# Nanobody substitutions against a Streptomyces oxidoreductase-family protein

The target is a molybdenum cofactor oxidoreductase dimerisation domain-containing protein from Streptomyces.

Target sequence: MASQGLPLLFPRYDVPTDGMKTVPAKNGQRIGLAATGHAGYAPGQLTAAKVSFSYDGGETWHAATTAQQGGRWSATVDHADAAGESVTLRTELADANGTSVVQTVDDAYAVR

Starting nanobody, numbered sequentially along the chain: QVQLVESGGGLVQAGGTLKLSCAASGSTFSIRVMAWYRQAPGKQRELVASIRSTGRTHYADSVKGRFTISKDNAENTLYLRMNSLKPEDTAVYYCKARTSNGFDEKHYWGQGTQVTVSS

Predicted complex (target, then binder):
Amino acid sequence: MASQGLPLLFPRYDVPTDGMKTVPAKNGQRIGLAATGHAGYAPGQLTAAKVSFSYDGGETWHAATTAQQGGRWSATVDHADAAGESVTLRTELADANGTSVVQTVDDAYAVR
Amino acid sequence: QVQLVESGGGLVQAGGTLKLSCAASGSTFSIRVMAWYRQAPGKQRELVASIRSTGRTHYADSVKGRFTISKDNAENTLYLRMNSLKPEDTAVYYCKARTSNGFDEKHYWGQGTQVTVSS
Repeated sequence: MASQGLPLLFPRYDVPTDGMKTVPAKNGQRIGLAATGHAGYAPGQLTAAKVSFSYDGGETWHAATTAQQGGRWSATVDHADAAGESVTLRTELADANGTSVVQTVDDAYAVR
Repeated sequence: QVQLVESGGGLVQAGGTLKLSCAASGSTFSIRVMAWYRQAPGKQRELVASIRSTGRTHYADSVKGRFTISKDNAENTLYLRMNSLKPEDTAVYYCKARTSNGFDEKHYWGQGTQVTVSS
């Protein structure tokens, strides 16, 4: 018997990092975006995604470009001038069922 | 749920040094980031420096090399040591904290402390 859990979304990220959890200092770095549900909730299709990134622990933010292609969402982040920085991500997602989430991941990866 | 109280501001001559303090109390266990901001008359409030719970710091370009942010975790006190002060550093300095407990993120501000740098 299937059950639908509380409608909560959990963002999932595909960041193509090296073994030191870093990305290169370049513009146009893509990050994969998806969501999973909590406790048996099956999310609807994502209908909106907003990603922001910060080098100062979430005090100031830069916008990433988000895009959907073939049902897959991604964000493009620009780190060309940020070598040595640690990146905090903020992601806002919404699904077709009207469920949404805002998540901040402190120090998600570094820029080399 | 977090209270922040700044102290240590005052009048100082250019080239001088001040050390600001910010005592945090209340539910401090969930603080992820603390920061100093400043606001000069007629200007927007700007970030001066931040420190994460990991100890990693960030500084505005205008203060790099002159200011040092630090935190005493045992006393829940944030510091800003300001060296080589310039008249352009004249502002009200505010302490800020950001908390997180998974689903809830909150921002707390102190009342501010005046720093005046005379030429």

All structures and outcomes here are computed predictions, and none comes from an experiment.

## Variant 1: R52K and R56Q

With R52K and R56Q in CDR2, predicted affinity is higher than for the starting nanobody. Lys52 keeps arginine's salt bridge to target Asp107 and its hydrogen bonds to the backbone of target Tyr55 and Ser86. Gln56 still bonds to the target's Gly84 backbone but draws away from Glu85 and Ser86.

Elsewhere, binder His58 gains a hydrogen bond to target Glu85 and binder Glu105 gains one to target Thr104, while binder Ser50 loses its bond to the target's Asp56 backbone. Neither substitution can be credited alone. This becomes the parent sequence.

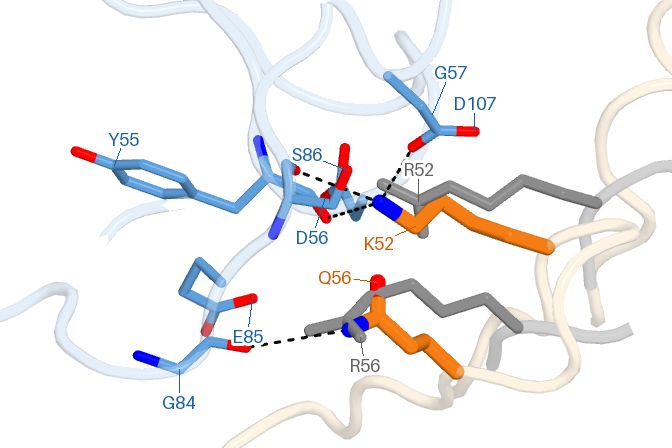
R52K and R56Q near target Tyr55, Gly84, Ser86 and Asp107, with old side chains gray, new ones orange and target residues blue. Only one of the repeated predictions is pictured each time, with dashes for its possible hydrogen bonds; the text counts only contacts that most of the models share.

## Variant 2: V33T

V33T is predicted to weaken binding sharply. In CDR1, Val33 rests against target Gly57 and Glu59. Threonine is similar in shape, with a hydroxyl replacing a methyl group, yet the variant has no reliable modelled placement on the target. The old contacts do not explain so large an effect in this background.

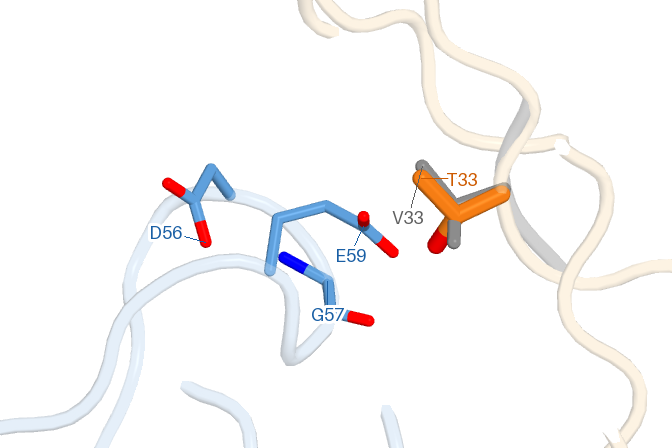
V33T laid onto the parent's pose, beside target Asp56, Gly57 and Glu59.

## Variant 3: S50K

S50K comes out far behind in the prediction. Ser50 of CDR2 only grazes target Asp56 and Glu59. Lysine would complement their charge, but no dependable complex emerges, perhaps because a long side chain cannot fit so close to the target loop.

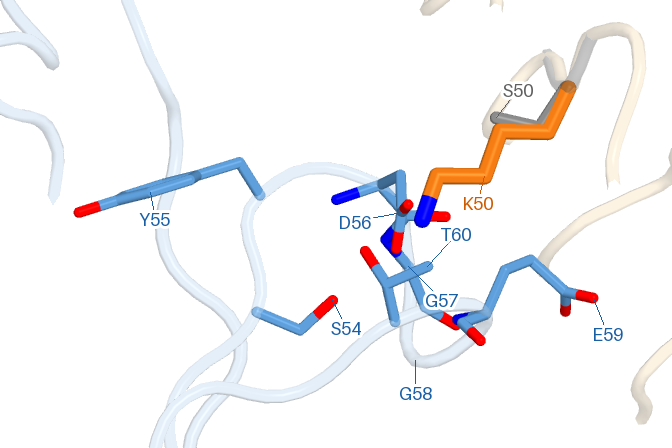
S50K overlaid on the parent's pose, with the target segment from Ser54 to Thr60.

## Variant 4: R32Y

R32Y is expected to hurt considerably. Arg32 in CDR1 lies against target Asp106, placing a flexible, positive side chain beside an acidic one. Tyrosine is neutral and more rigid, which may be why the binding geometry becomes uncertain.

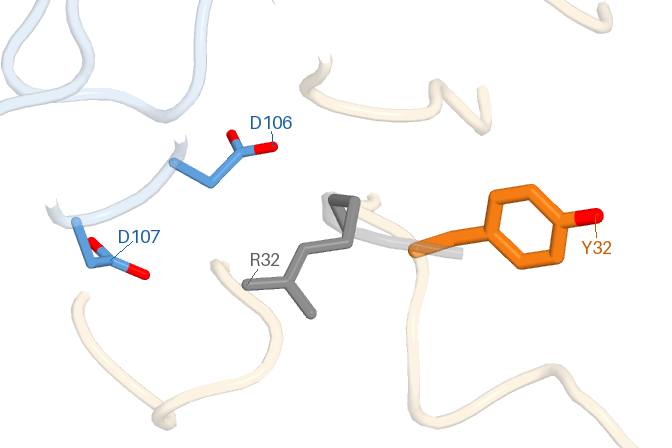
R32Y laid onto the parent's pose, near target Asp106 and Asp107.

## Variant 5: R98Y and S100T

Predicted binding is much weaker with R98Y and S100T, both in CDR3. Arg98 forms a salt bridge with target Asp106 and a hydrogen bond to the target's Gly57 backbone, whereas Ser100 merely brushes target Thr104 and Asp106. The variant cannot be placed reliably. Losing arginine's charge is the likelier cause, though the substitutions are not separated.

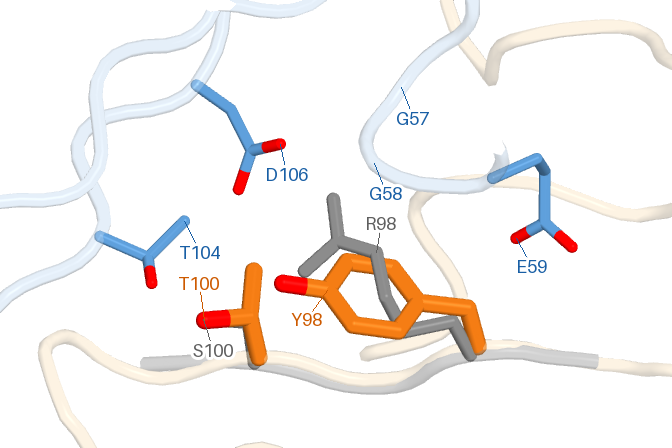
R98Y and S100T overlaid on the parent's pose, with target Gly57, Thr104 and Asp106.

## Variant 6: F103H

F103H makes predicted affinity far lower. Phe103 in CDR3 nestles against target Phe10, Pro11, Val101 and Gln103, a largely nonpolar patch on the strands. Histidine is smaller and more polar, so it probably covers this patch poorly, and no trustworthy arrangement is found.

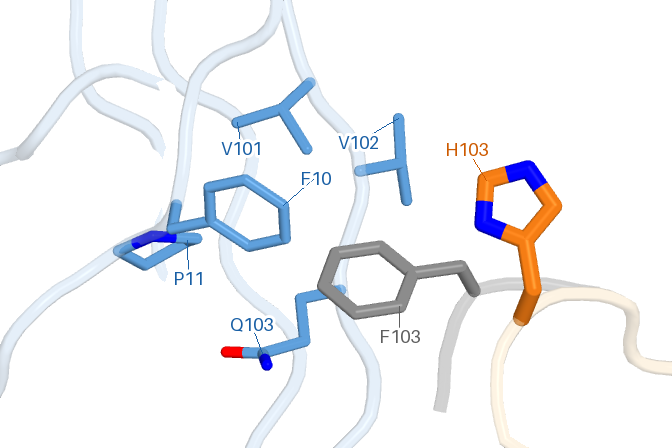
F103H laid onto the parent's pose, beside target Phe10, Pro11, Val101 and Gln103.

## Variant 7: S50H

S50H is predicted to weaken binding greatly. A ring replaces the small serine at the edge of target Asp56 and Glu59, and the complex is again unresolved. Since lysine fares similarly, limited room is a reasonable inference.

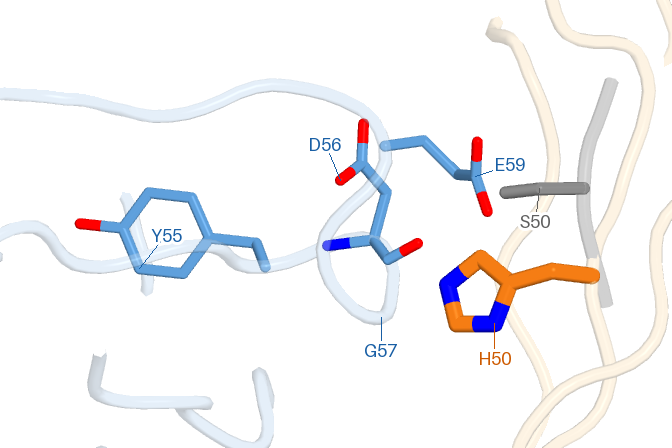
S50H near target Tyr55, Asp56, Gly57 and Glu59.

## Variant 8: R98I

With R98I, predicted binding is far weaker, and the nanobody has no well-defined position. Isoleucine's side chain can neither pair with target Asp106 nor donate a hydrogen bond to the target's Gly57 backbone. As a lone substitution, it supports the idea that Arg98 anchors the nanobody between these target loops.

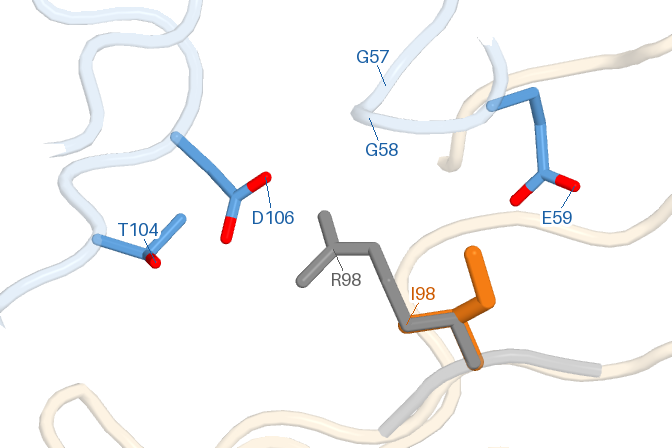
R98I overlaid on the parent's pose, near target Gly57, Glu59 and Asp106.

## Variant 9: R32Q and S100G

R32Q with S100G falls well behind in the prediction. Glutamine removes the positive charge beside target Asp106, while glycine gives up serine's light contact with target Thr104 and Asp106 and may loosen CDR3. No credible complex results. This fits a preference for Arg32, although either substitution could contribute.

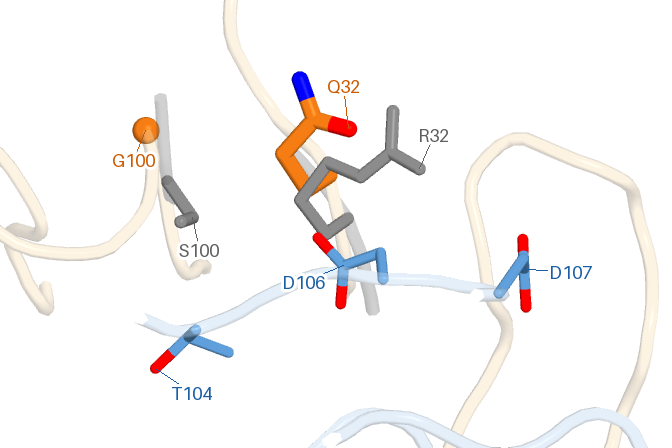
R32Q and S100G with target Thr104, Asp106 and Asp107.

## Variant 10: K52E, R98F and S100K

Together, K52E, R98F and S100K are expected to hurt badly. Glutamate puts a negative charge where Lys52 pairs with target Asp107, and phenylalanine removes the partner of target Asp106. Lys100 adds a positive charge nearby, but the variant still lacks a dependable placement. Losing these salt bridges is a plausible cause, with the individual shares unknown.

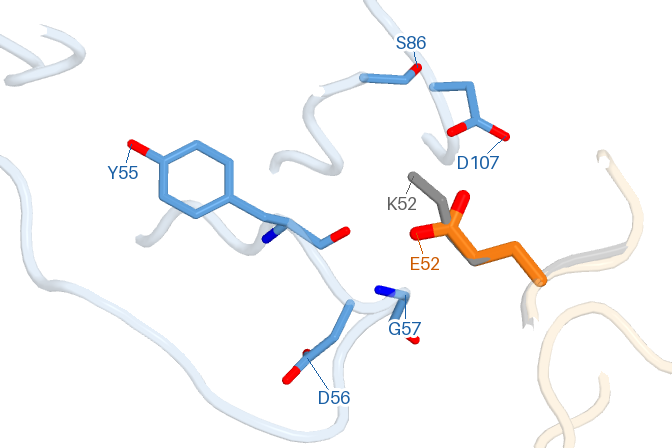
K52E laid onto the parent's pose, near target Tyr55, Ser86 and Asp107.

## Variant 11: R32G, K96R and R98G

Predicted affinity is much lower with R32G, K96R and R98G. The glycines strip away the arginines facing target Asp106. In CDR3, K96R retains the charge that pairs with target Glu59 but changes its shape and reach. The modelled complex is unreliable, and the other losses prevent any judgment of Arg96 itself.

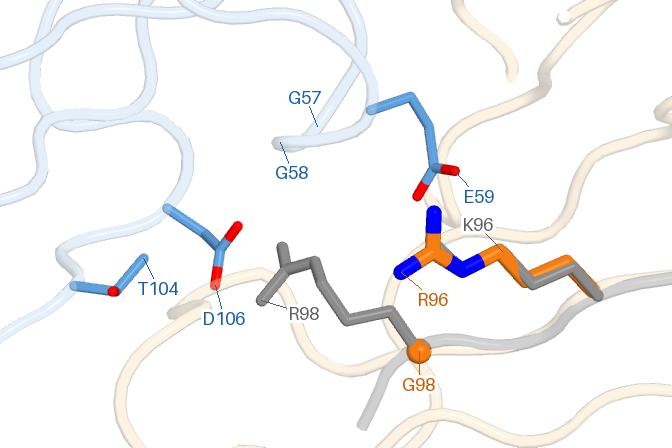
R98G and K96R overlaid on the parent's pose, with target Gly57, Glu59 and Asp106.

## Variant 12: K52Q and G102M

K52Q with G102M is predicted to weaken binding. Gln52 stays against target Asp56 and Gly57 but loses the salt bridge to Asp107 and the bonds to the Tyr55 and Ser86 backbone.

In CDR3, Gly102 makes a backbone-to-backbone hydrogen bond with target Thr104. Met102 loses it and touches target Phe10, while binder Phe103 slips off target Val101 and Gln103. Either set of losses could account for the result.

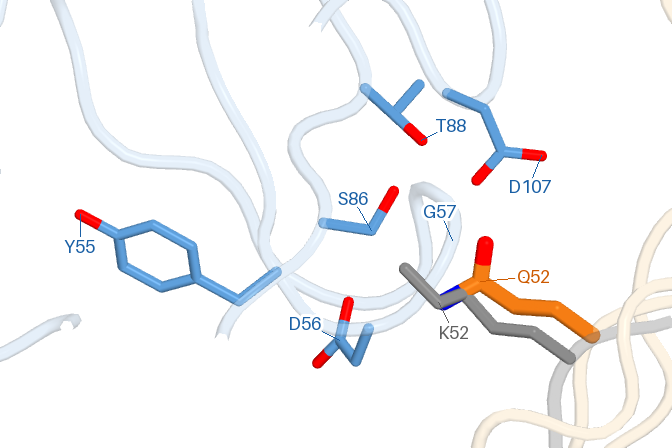
K52Q among target Tyr55, Asp56, Gly57, Ser86 and Asp107.

## Variant 13: E105D

E105D comes out a long way behind in the prediction. Glu105 of CDR3 hydrogen-bonds to target Thr104. Aspartate keeps the charge but is a methylene shorter, and the variant has no convincing placement. Reach may matter here, though that bond alone hardly explains the size of the drop.

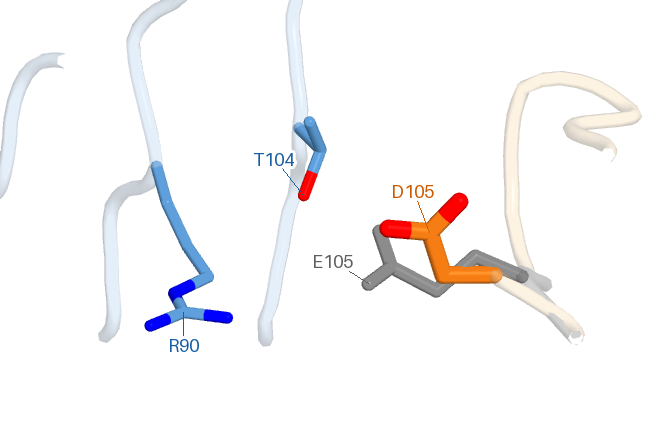
E105D laid onto the parent's pose, near target Arg90 and Thr104.

## Variant 14: F29S, K52R and H58N

Predicted binding is weaker with F29S, K52R and H58N. Position 29 in CDR1 makes no persistent target contact with either residue. Arg52 preserves lysine's interactions and also leans on target Ser86. In CDR2, His58 touches target Tyr55, Asp56 and Glu85, hydrogen-bonding to Glu85 and the Tyr55 backbone, whereas Asn58 keeps only the Asp56 contact. That is the most visible loss, but H58N is not isolated.

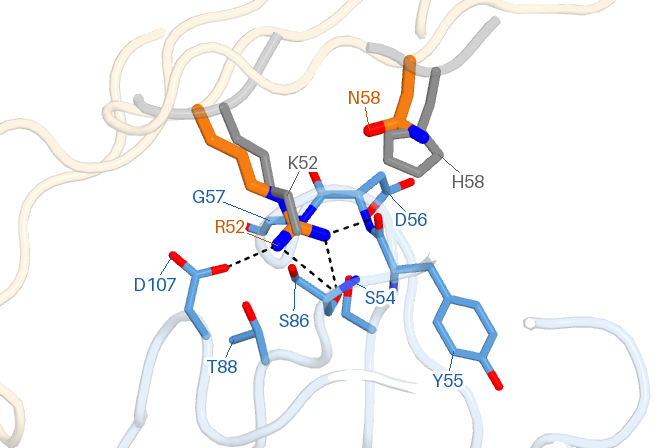
K52R and H58N near target Tyr55, Asp56, Ser86 and Asp107.

## Variant 15: F29S, V33T and K52R

F29S, V33T and K52R together are predicted to strengthen binding. Thr33 keeps valine's contacts with target Gly57 and Glu59 and adds a hydrogen bond to the Gly57 backbone. Arg52 holds the salt bridge to target Asp107, trading contact with target Asp56 for Ser86. Binder Ser50 regains its bond to the target's Asp56 backbone, and Ser29 has no steady contact.

The contrast with variant 2 suggests that threonine's value depends on position 29, position 52 or both. This variant becomes the parent sequence.

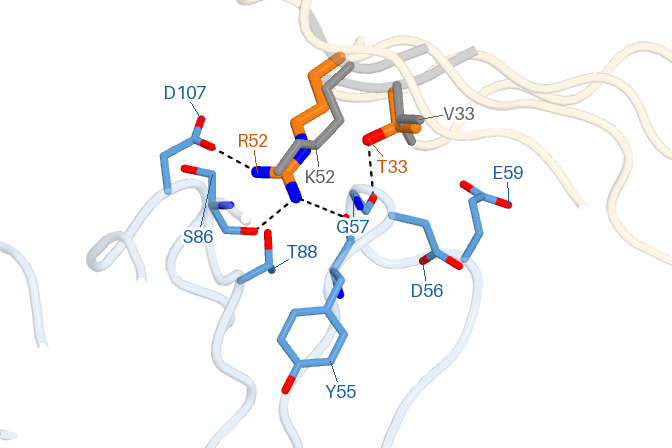
K52R and V33T with target Tyr55, Gly57, Glu59, Ser86 and Asp107.

## Variant 16: T33V

Reverting through T33V leaves predicted affinity far lower. Valine still touches target Gly57 and Glu59 but has no hydroxyl to bond to the Gly57 backbone. Binder Arg32 also loses contact with target Asp106, while framework Tyr37 gains contact with target Glu59. This isolates Thr33 as valuable alongside Ser29 and Arg52, plausibly because its hydrogen bond steadies CDR1.

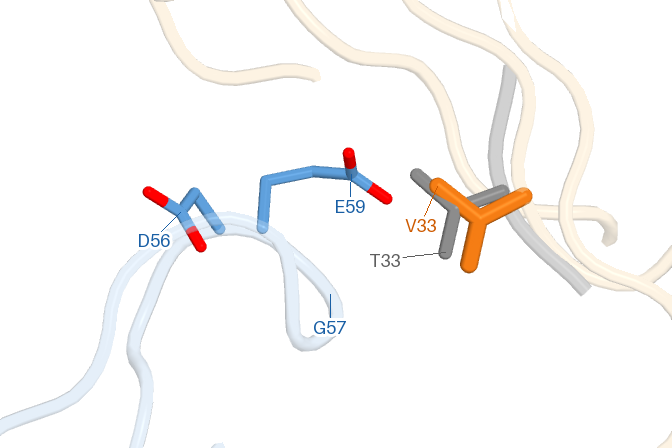
T33V beside target Asp56, Gly57 and Glu59.

## Variant 17: Q56R

Q56R comes out ahead in the prediction. In this parent sequence, Gln56 only skims target Gly84, Glu85 and Ser86. The longer arginine bonds to the Gly84 backbone and rests on Ser86, so better reach probably helps. Variant 1 made the opposite change together with R52K, whereas this comparison isolates position 56. Arg56 is carried into the new parent sequence.

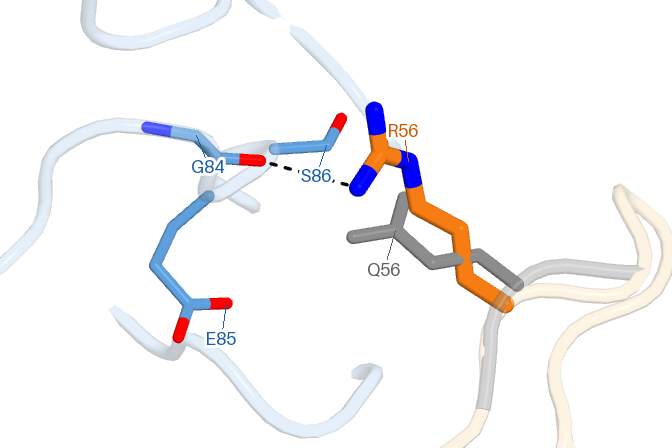
Q56R beside target Gly84, Glu85 and Ser86.

## Variant 18: S53K and K106R

S53K and K106R leave predicted affinity essentially unchanged. Neither position 53 in CDR2 nor position 106 in CDR3 has a lasting target contact before or after. Extra positive charge seems to offer little without a partner in reach, and the parent sequence is kept.

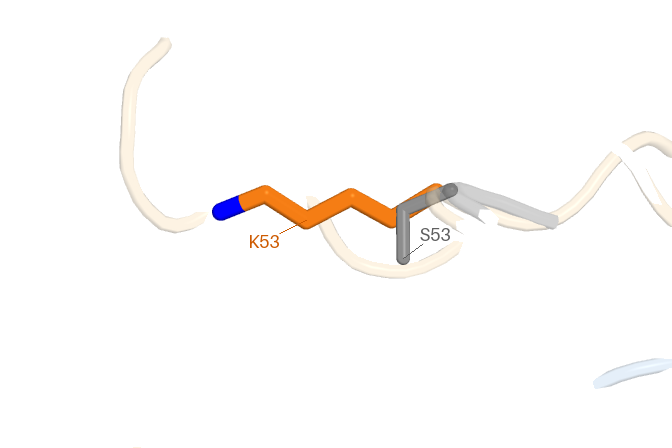
S53K, with no target residue close enough to be drawn.

## Variant 19: S50T, R52M and S100G

The combination of S50T, R52M and S100G is expected to hurt substantially. Thr50 keeps the bond to the target's Asp56 backbone, and Gly100 gives up only faint contacts. Met52 still touches target Gly57 but loses the Asp107 salt bridge and the bonds to the Tyr55 and Ser86 backbone. Binder Thr33 also loses its bond to target Gly57.

New interactions appear, including a salt bridge from binder Arg32 to target Asp106 and a hydrogen bond from binder Thr54 to target Asp107, but apparently do not compensate. R52M is the likeliest cause, though it is not tested alone.

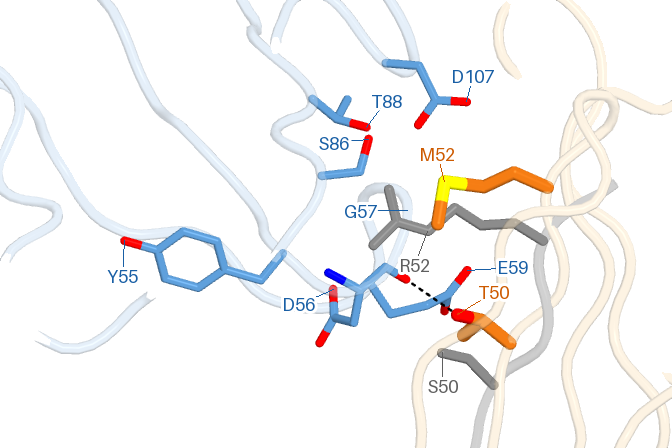
R52M and S50T near target Tyr55, Asp56, Gly57, Ser86 and Asp107.

## What the predictions favor

Variant 17 is the best design overall, with a confidently modelled interface and much stronger predicted binding than the starting nanobody. Since positions 52 and 56 return to arginine, it differs from the start only by F29S and V33T.

Final sequence: QVQLVESGGGLVQAGGTLKLSCAASGSTSSIRTMAWYRQAPGKQRELVASIRSTGRTHYADSVKGRFTISKDNAENTLYLRMNSLKPEDTAVYYCKARTSNGFDEKHYWGQGTQVTVSS

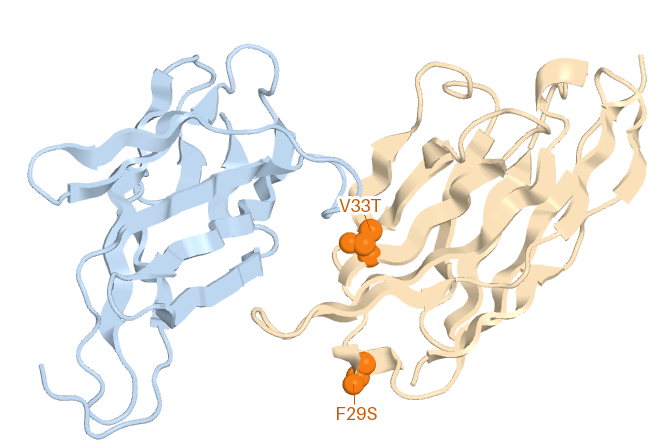
The final complex, with the target pale blue, the binder pale orange and side chains that differ from the start as orange spheres.

The predictions favor positive side chains placed where they reach the target's acidic loops. Binder Arg52 pairs with target Asp107, Arg98 with Asp106 and Lys96 with Glu59, while binder Arg32 lies against Asp106. Lysine can make the same salt bridge at position 52, but every variant with a neutral or acidic residue there falls behind, always with other substitutions present.

The target's exposed backbone calls for hydrogen-bond partners: binder Thr33 and Arg98 for Gly57, Ser50 for Asp56, Arg52 for Tyr55 and Ser86, and Arg56 for Gly84. Thr33 is favored in the company of Ser29 and Arg52, and the contacts do not explain what Ser29 contributes. Binder Tyr37, Leu47 and His58 help enclose the target's Asp56 to Glu59 loop.

On the target's strands, the predictions favor a nonpolar aromatic, binder Phe103, against the Phe10 and Val101 patch. They also favor keeping binder Gly102 for its backbone bond to target Thr104, and the longer acid, Glu105, which pairs with target Arg90 in the final design.

They argue against bulky residues at binder position 50, a polar ring at 103, a shorter acid at 105 and removing the arginines at 32 or 98. Even a conservative substitution needs judging in the sequence that will carry it.